A lone tyrosine, the only aromatic residue of the binding site, sits in a loop of the target, a bacterial DUF1659 domain-containing protein. The site also takes in a helix rich in leucine and valine, neighboring strands, and loops bearing acidic side chains.

The target sequence is: MASINPISTSIRMTLNLGVVDGKAVEKSVNINALDNAVTPDVVNTVVTALESLLEYPVIETKQYETSLLVE

The starting binder, a helical miniprotein of 75 residues, is: SEEEEEEEIEIRVEAIRREMLEQLMEIVREPAAKNNRASDREVKLREKMVEQAVDKAAKILAEHMRRRLRERRRQ

In silico complex, binder last:
């Protein structure tokens, strides 16, 4: 019988660095190796804290979860 | 032990803090826009703001991990 064992969570934040030639310039920051118990509320609090002090607004935040398939 | 588990949290949070810091420092030190030539003072201010932001984020993550640890101990 197979099971899914969550092993890690990571977050990718995309920042707006400004406009060049009418196009947004974007960069991503990864927050890796979060435990698998992290919740969207905690993620949002972290991202909001970063956004509040950085001069670059956050355009989007993606959450990636990695799990091990175990037989 | 309780001390070992809290030390593990500190180590994990510090690793996350350093990785965030490295990525954000690269961004503020090498601006993407060609016409945005920042002075040394502006770059240093941005670096200070990055350090503060990363430190705040790390504290939030540490508190989350400590809260989860306290919850596990009650179960």

The binder's first helix lies along the target's strands, and its second lies against the target's helix, reaching the loop that holds Glu55 and Tyr56. All structures and binding effects described here come from computation rather than measurement. Each design is made from the best design so far, initially the starting binder, and replacements are carried forward only when they improve on it.

The first design changes Ala53 to Met and Arg68 to Ala in the second helix. Ala53 nestles among the target's Leu50, Leu53 and Leu54, while Arg68 rests on its Ala37. The predicted effect is to weaken binding greatly. No reliable bound arrangement emerges. Methionine may be too large for the space among the leucines, but the two replacements cannot be judged separately.

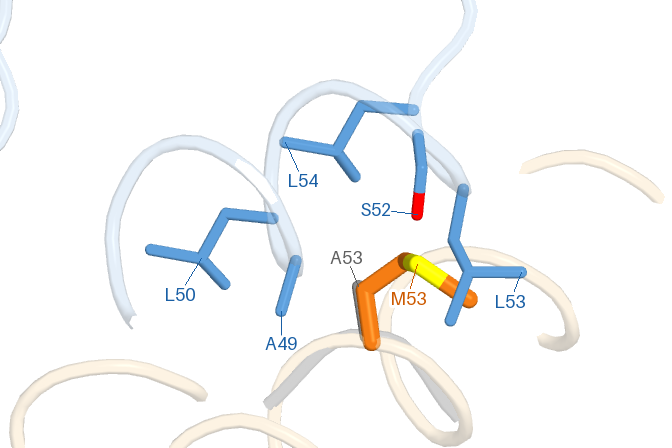
Ala53 to Met, laid onto the earlier design's pose, with the old side chain in gray, the new in orange, and target residues including Leu50, Leu53 and Leu54 in blue. The close-ups each come from a single predicted structure, whose polar contacts are dashed; the discussion ignores those that don't recur across predictions.

The next design changes Lys56 to Ala, at a second-helix position touching the target's Ala49 and Leu53. With this replacement, the binder's modelled hold is essentially unchanged. Alanine only grazes Leu53, which suggests that the lysine's packing contributes little.

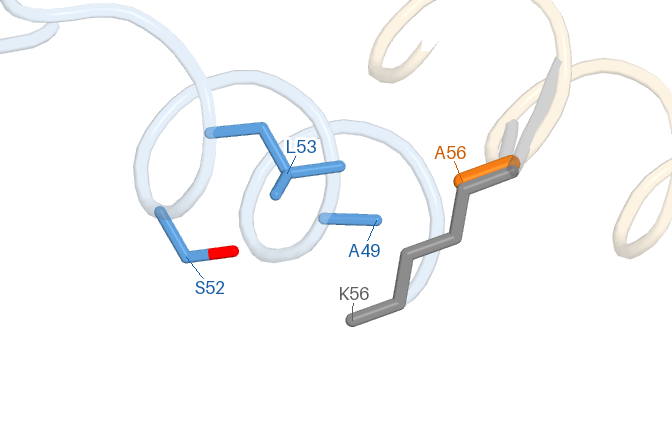
Lys56 to Ala, beside the target's Ala49, Ser52 and Leu53.

Ala33 to Leu and Arg68 to Leu are tried together. The binder's Ala33, in the first helix, brushes the target's Val20, and Arg68 lies on the target's Ala37. Predicted binding strength seems level with the best design so far. Leu33 reaches the target's Leu17 and Leu68 keeps the Ala37 contact, so added nonpolar contact need not bring a net gain.

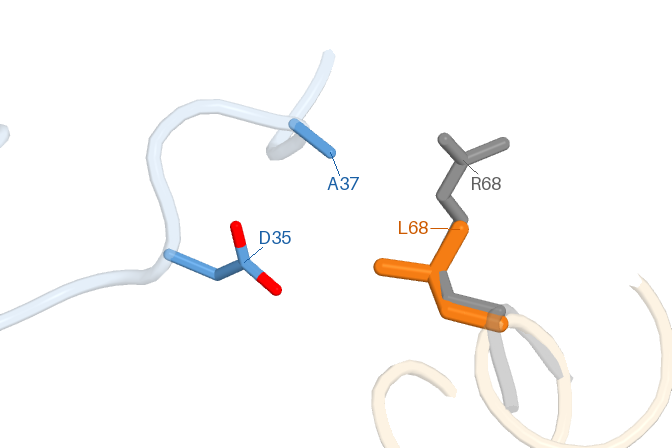
Arg68 to Leu, near the target's Asp35 and Ala37.

Another design pairs Arg46 to Tyr with Ile60 to Trp in the second helix. Arg46 forms a salt bridge with the target's Glu55, and Ile60 sits against its Thr45 and Val46. For this binder, the computed association is strongly disfavored relative to the best design so far. The binder cannot be placed with confidence. A lost charge pair, a bulky ring crowding the target's helix, or both could be responsible.

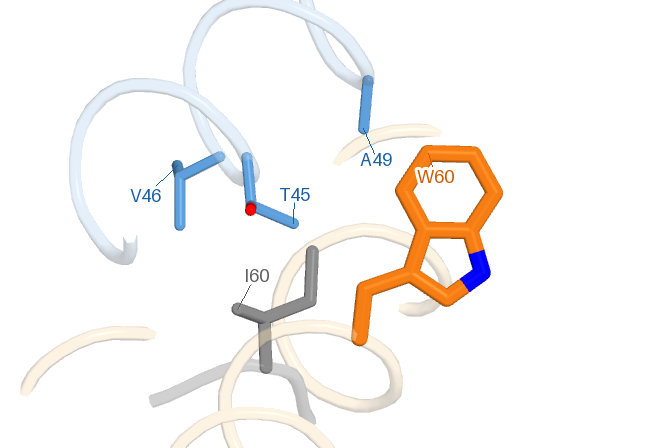
Ile60 to Trp, with the target's Thr45, Val46 and Ala49.

Ala53 to Thr, made alone, revisits the binder position facing the target's Leu50, Leu53 and Leu54. What this does to predicted binding is weaken it sharply. Threonine touches Leu50 and Leu53 but not Leu54. Elsewhere, the binder's Ala32 meets the target's Leu17, and its His64 loses a hydrogen bond to the target's Asp35. A branched, polar side chain probably fits poorly among the leucines and shifts the binder.

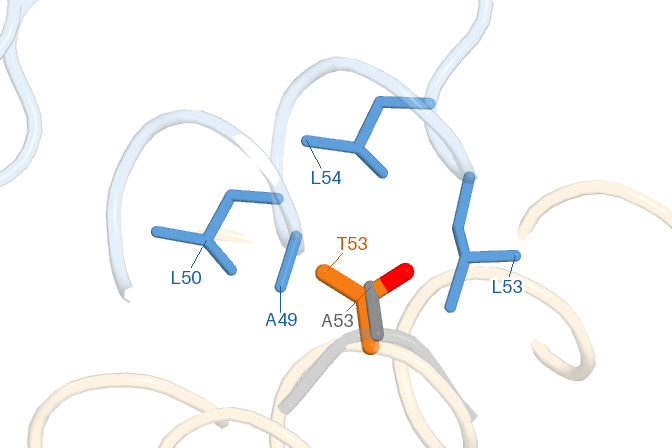
Ala53 to Thr, among the target's Ala49, Leu50, Leu53 and Leu54.

Gln23 to Ile is next combined with Arg68 to Ala. Gln23, in the first helix, lies across the target's Val29 and Asn30 and hydrogen bonds to the Asn30 backbone; Arg68 touches the target's Ala37. With these replacements, the expected hold loosens severely, and no dependable model of the complex results. Isoleucine's side chain cannot make the hydrogen bond, a plausible cause, although removing the arginine may also matter.

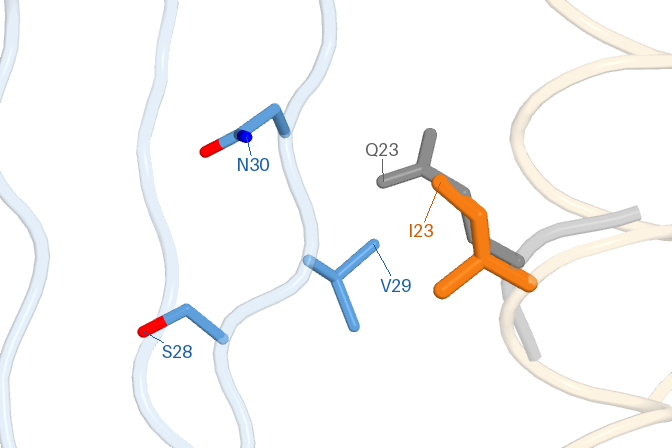
Gln23 to Ile, alongside the target's Ser28, Val29 and Asn30.

Met20 to Glu alters a first-helix residue that leans on the target's Ile31. Computed binding strength appears about equal to that of the best design so far. Glutamate still touches Ile31, presumably through the nonpolar stem of its side chain.

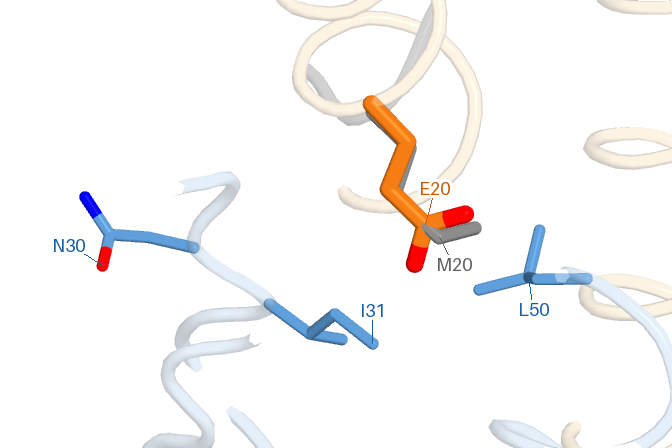
Met20 to Glu, with the target's Asn30, Ile31 and Leu50.

Gln23 to Tyr replaces the binder residue that covers the target's Val29 and bonds to its Asn30 backbone. The predicted association is disfavored relative to the best design so far. Tyrosine keeps the packing and bonds to Asn30, but no longer to its backbone. The binder's Glu19 gains a bond to the target's Asn32 backbone, while its His64 loses the bond to Asp35. Glutamine's amide seems better matched to the strand backbone than a hydroxyl on a long, rigid ring.

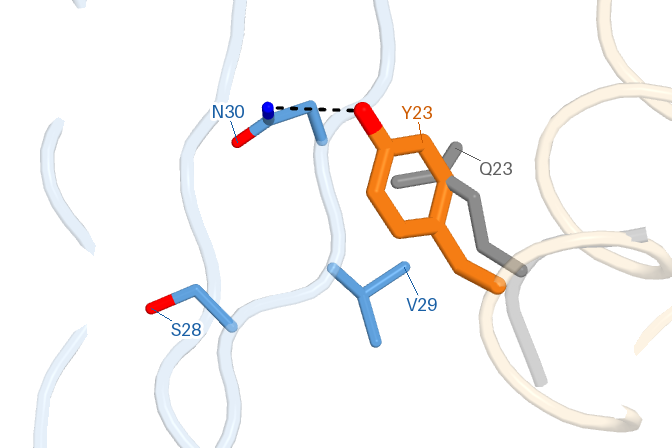
Gln23 to Tyr, beside the target's Ser28, Val29 and Asn30.

The next design changes Ala15 to Arg and Pro31 to Leu, at first-helix positions with no lasting target contact. What the pair does to modelled binding is strengthen it, and both are carried forward. Arg15 hydrogen bonds to the backbone of the target's Asn32 and Ala33, and Leu31 settles on its Leu17. The second helix also adjusts: Arg46 trades its salt bridge for a bond to the target's Leu54 backbone and contact with Tyr56, and Met49 moves from the target's Leu53 to Glu55. Replacing proline may steady the helix while burying nonpolar surface, but this design does not isolate either replacement.

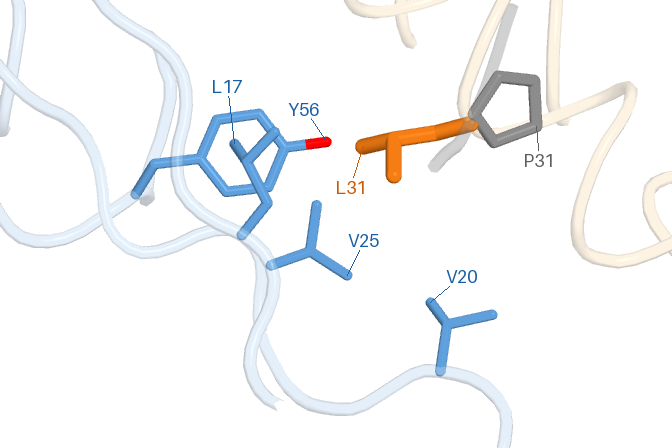
Pro31 to Leu, with the target's Leu17, Val20, Val25 and Tyr56.

On this new background, Met20 to Leu accompanies Arg46 to Leu. Met20 touches the target's Ile31, while Arg46 engages its Leu54 backbone and Tyr56. With both replacements, the predicted hold loosens greatly. Leu20 contacts the target's Ile31 and Leu50, but Leu46 loses the backbone bond and scarcely reaches Tyr56. The binder's Arg15 also loses its bonds. A short nonpolar side chain at position 46 seems ill suited to this loop, though the pair alone cannot establish that.

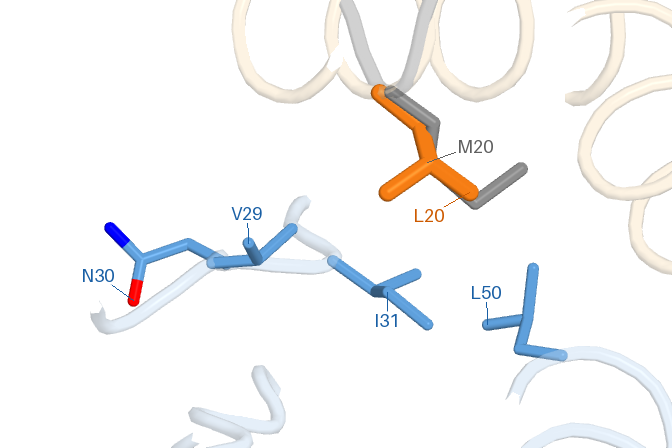
Met20 to Leu, near the target's Val29, Asn30, Ile31 and Leu50.

Met20 to Leu is then made by itself, again opposite the target's Ile31. Predicted binding strength is higher than for the best design so far, and Leu20 joins Arg15 and Leu31 in subsequent designs. Leucine keeps the Ile31 contact, and the binder's distant Arg68 gains a salt bridge with the target's Asp35. The local contacts do not explain the gain, though leucine's lower flexibility may help. The comparison does identify Arg46 to Leu as the damaging replacement in the preceding design.

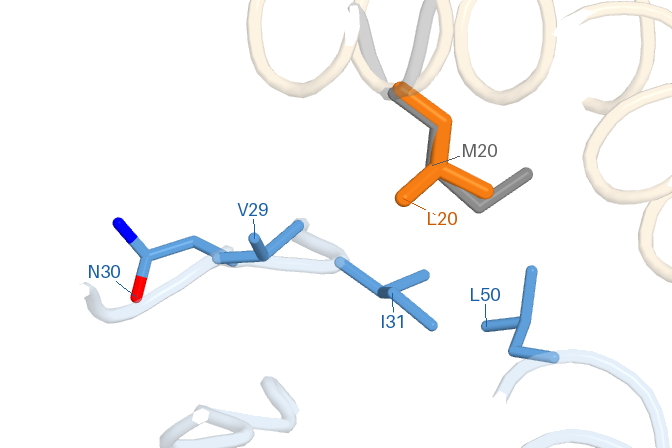
Met20 to Leu, with the target's Val29, Asn30, Ile31 and Leu50.

Met49 to Lys changes a second-helix residue resting against the target's Glu55. For this binder, the computed association is on par with the best design so far. Lysine forms a salt bridge with Glu55, while the one between the binder's Arg68 and the target's Asp35 disappears. The changes may cancel, or such charge pairs may be worth little when water competes for them.

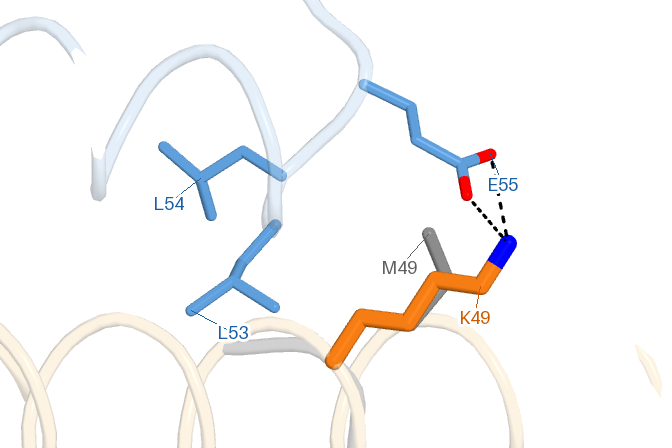
Met49 to Lys, beside the target's Leu53, Leu54 and Glu55.

Val50 to Pro alters the adjacent binder residue, which touches the target's Leu54. The expected effect is to weaken binding drastically. Proline retains that contact and some packing appears elsewhere, but the binder's Arg46 lets go of the Leu54 backbone and Tyr56. Proline lacks the amide hydrogen needed for helical hydrogen bonding, so it probably distorts the turn that positions Arg46.

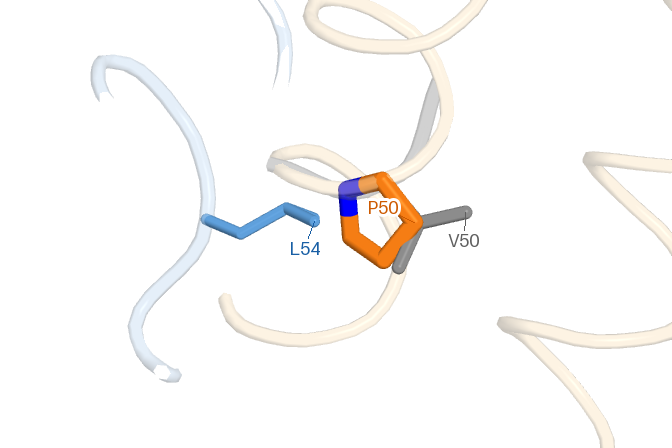
Val50 to Pro, opposite the target's Leu54.

Gln23 to Tyr now comes with Arg46 to Lys. The original residues both bond to the target's backbone, at Asn30 and Leu54 respectively. With this pair, the modelled hold becomes far looser. Lysine preserves the Leu54 bond and the Tyr56 contact, whereas tyrosine again gives up the backbone bond at Asn30, and the binder's Arg15 loses its bonds. Tyrosine is the likelier cause given its earlier result, but lysine is not cleared.

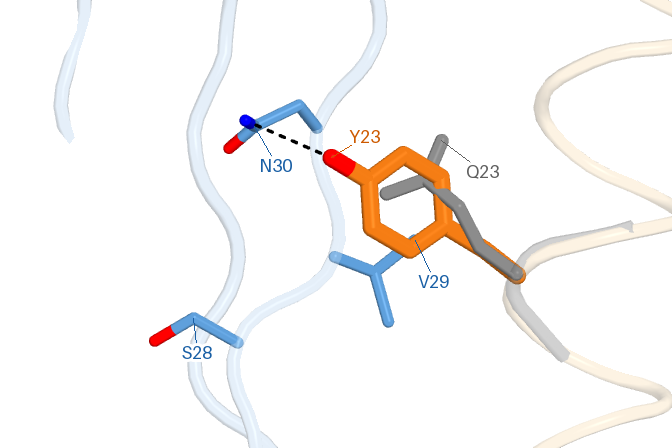
Gln23 to Tyr, against the target's Ser28, Val29 and Asn30.

Arg15 to Ser replaces the binder side chain that bonds to the backbone of the target's Asn32 and Ala33. Predicted binding strength seems level with the best design so far. Serine makes no persistent contact, while the binder's Glu19 picks up a hydrogen bond to Asn32. The arginine's bonds appear dispensable, hinting that Pro31 to Leu supplies more of the gain seen when the two arrive together.

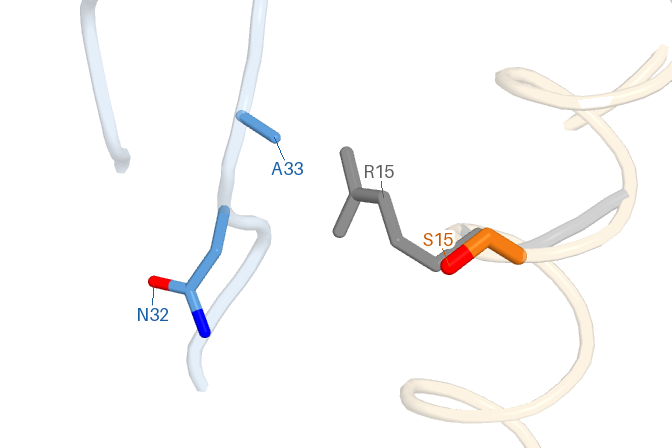
Arg15 to Ser, by the target's Asn32 and Ala33.

His64 to Ala shortens a second-helix residue that now lies on the target's Val38 and Val42. The modelled association is comparable to that of the best design so far. Alanine still touches Val42, and the binder's Leu61 takes up contact with Val38, perhaps compensating for the missing ring.

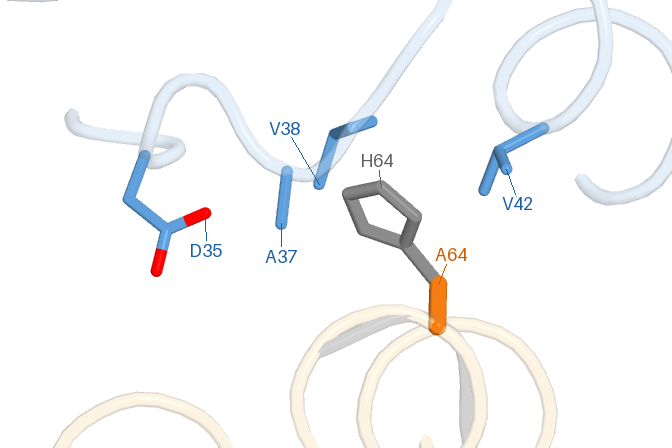
His64 to Ala, with the target's Asp35, Ala37, Val38 and Val42.

Gln23 to Tyr is made alone on the current background, where glutamine still spans the target's Val29 and Asn30 and bonds to the backbone. What it does to computed binding is weaken it greatly. Tyrosine again bonds to Asn30 away from the backbone, and the binder's Arg15 releases the target's loop. Since serine at position 15 is tolerated, that release is more likely a sign of a displaced helix than the cause of the loss.

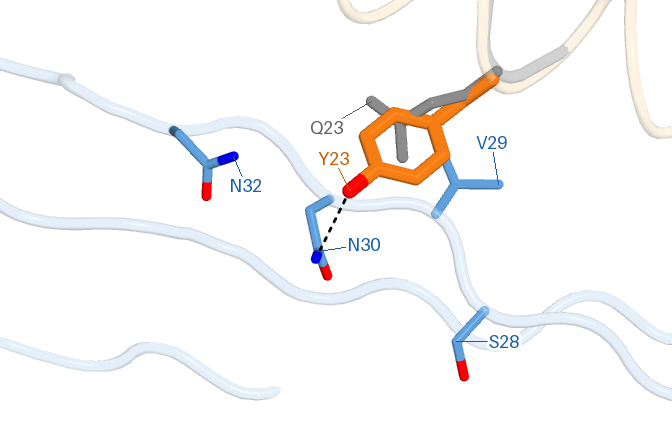
Gln23 to Tyr, near the target's Ser28, Val29, Asn30 and Asn32.

Met49 to Arg is paired with Ala57 to Val, at second-helix positions touching the target's Glu55 and Leu50 respectively. With these replacements, the predicted hold stays about the same. Arg49 forms a salt bridge with Glu55, and Val57 reaches the target's Val46 as well as Leu50. The first helix gains some packing, but the binder's Arg46 leaves Tyr56, so gains and losses may balance.

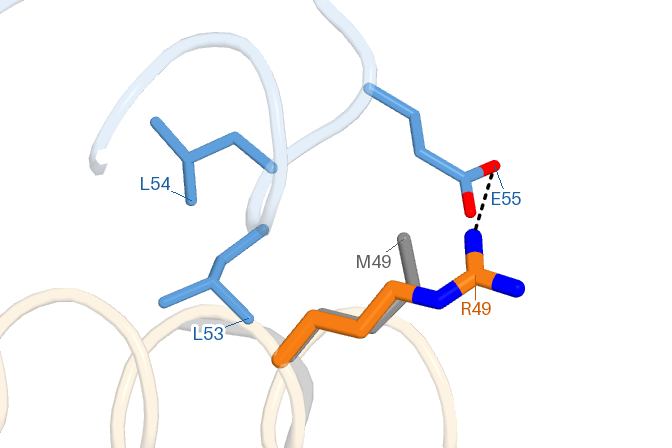
Met49 to Arg, alongside the target's Leu53, Leu54 and Glu55.

Arg15 to Lys keeps a positive charge at the binder position that bonds to the target's Asn32 and Ala33 backbone. Expected binding strength is much the same as for the best design so far. Lysine finds no stable partner on the target, which again suggests that this position contributes little.

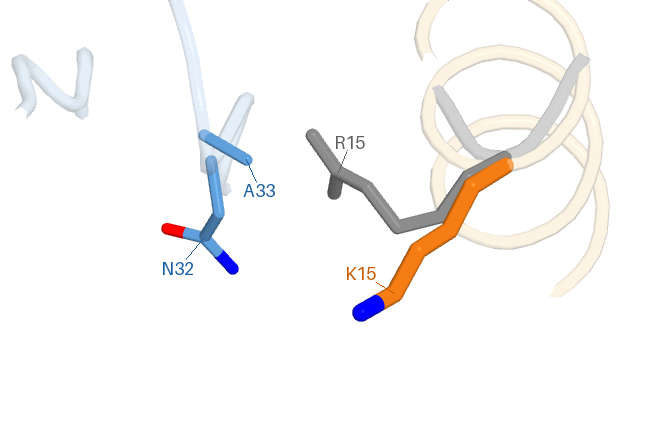
Arg15 to Lys, beside the target's Asn32 and Ala33.

The best design overall carries Ala15 to Arg, Met20 to Leu and Pro31 to Leu. It is predicted to bind better than the starting binder, and its interface is modelled with confidence.

Its sequence is: SEEEEEEEIEIRVERIRRELLEQLMEIVRELAAKNNRASDREVKLREKMVEQAVDKAAKILAEHMRRRLRERRRQ

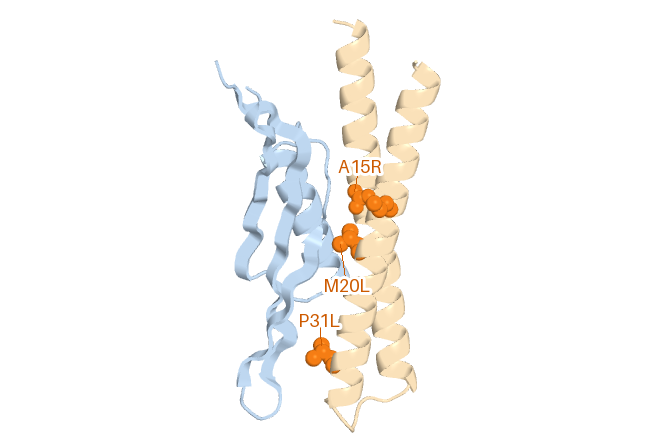
The whole final complex, with the target in pale blue, the binder in pale orange, and the side chains that differ from the start as orange spheres.

For this target, the predictions favor a binder that combines close nonpolar packing with well-placed hydrogen bonds to the backbone. On the first helix, they favor glutamine at position 23, bonded to the target's Asn30 backbone, leucine at 20 against its Ile31, and probably leucine in place of proline at 31, against its Leu17. On the second, they favor arginine at 46, reaching the target's Leu54 backbone and Tyr56, and a small alanine at 53 against its helical leucines. The binder's Leu24, Ile27, Val50, Ala57, Ile60 and Leu61 complete the nonpolar face, although their individual contributions are not established.

Binder positions 15, 49, 56 and 64 are more forgiving, and new salt bridges to the target's Glu55 bring no predicted net gain. The predictions argue against tyrosine at 23, leucine at 46, proline at 50 and threonine at 53. Isoleucine at 23, tyrosine at 46, methionine at 53, tryptophan at 60 and alanine at 68 also call for caution, though the evidence against them comes only from paired replacements.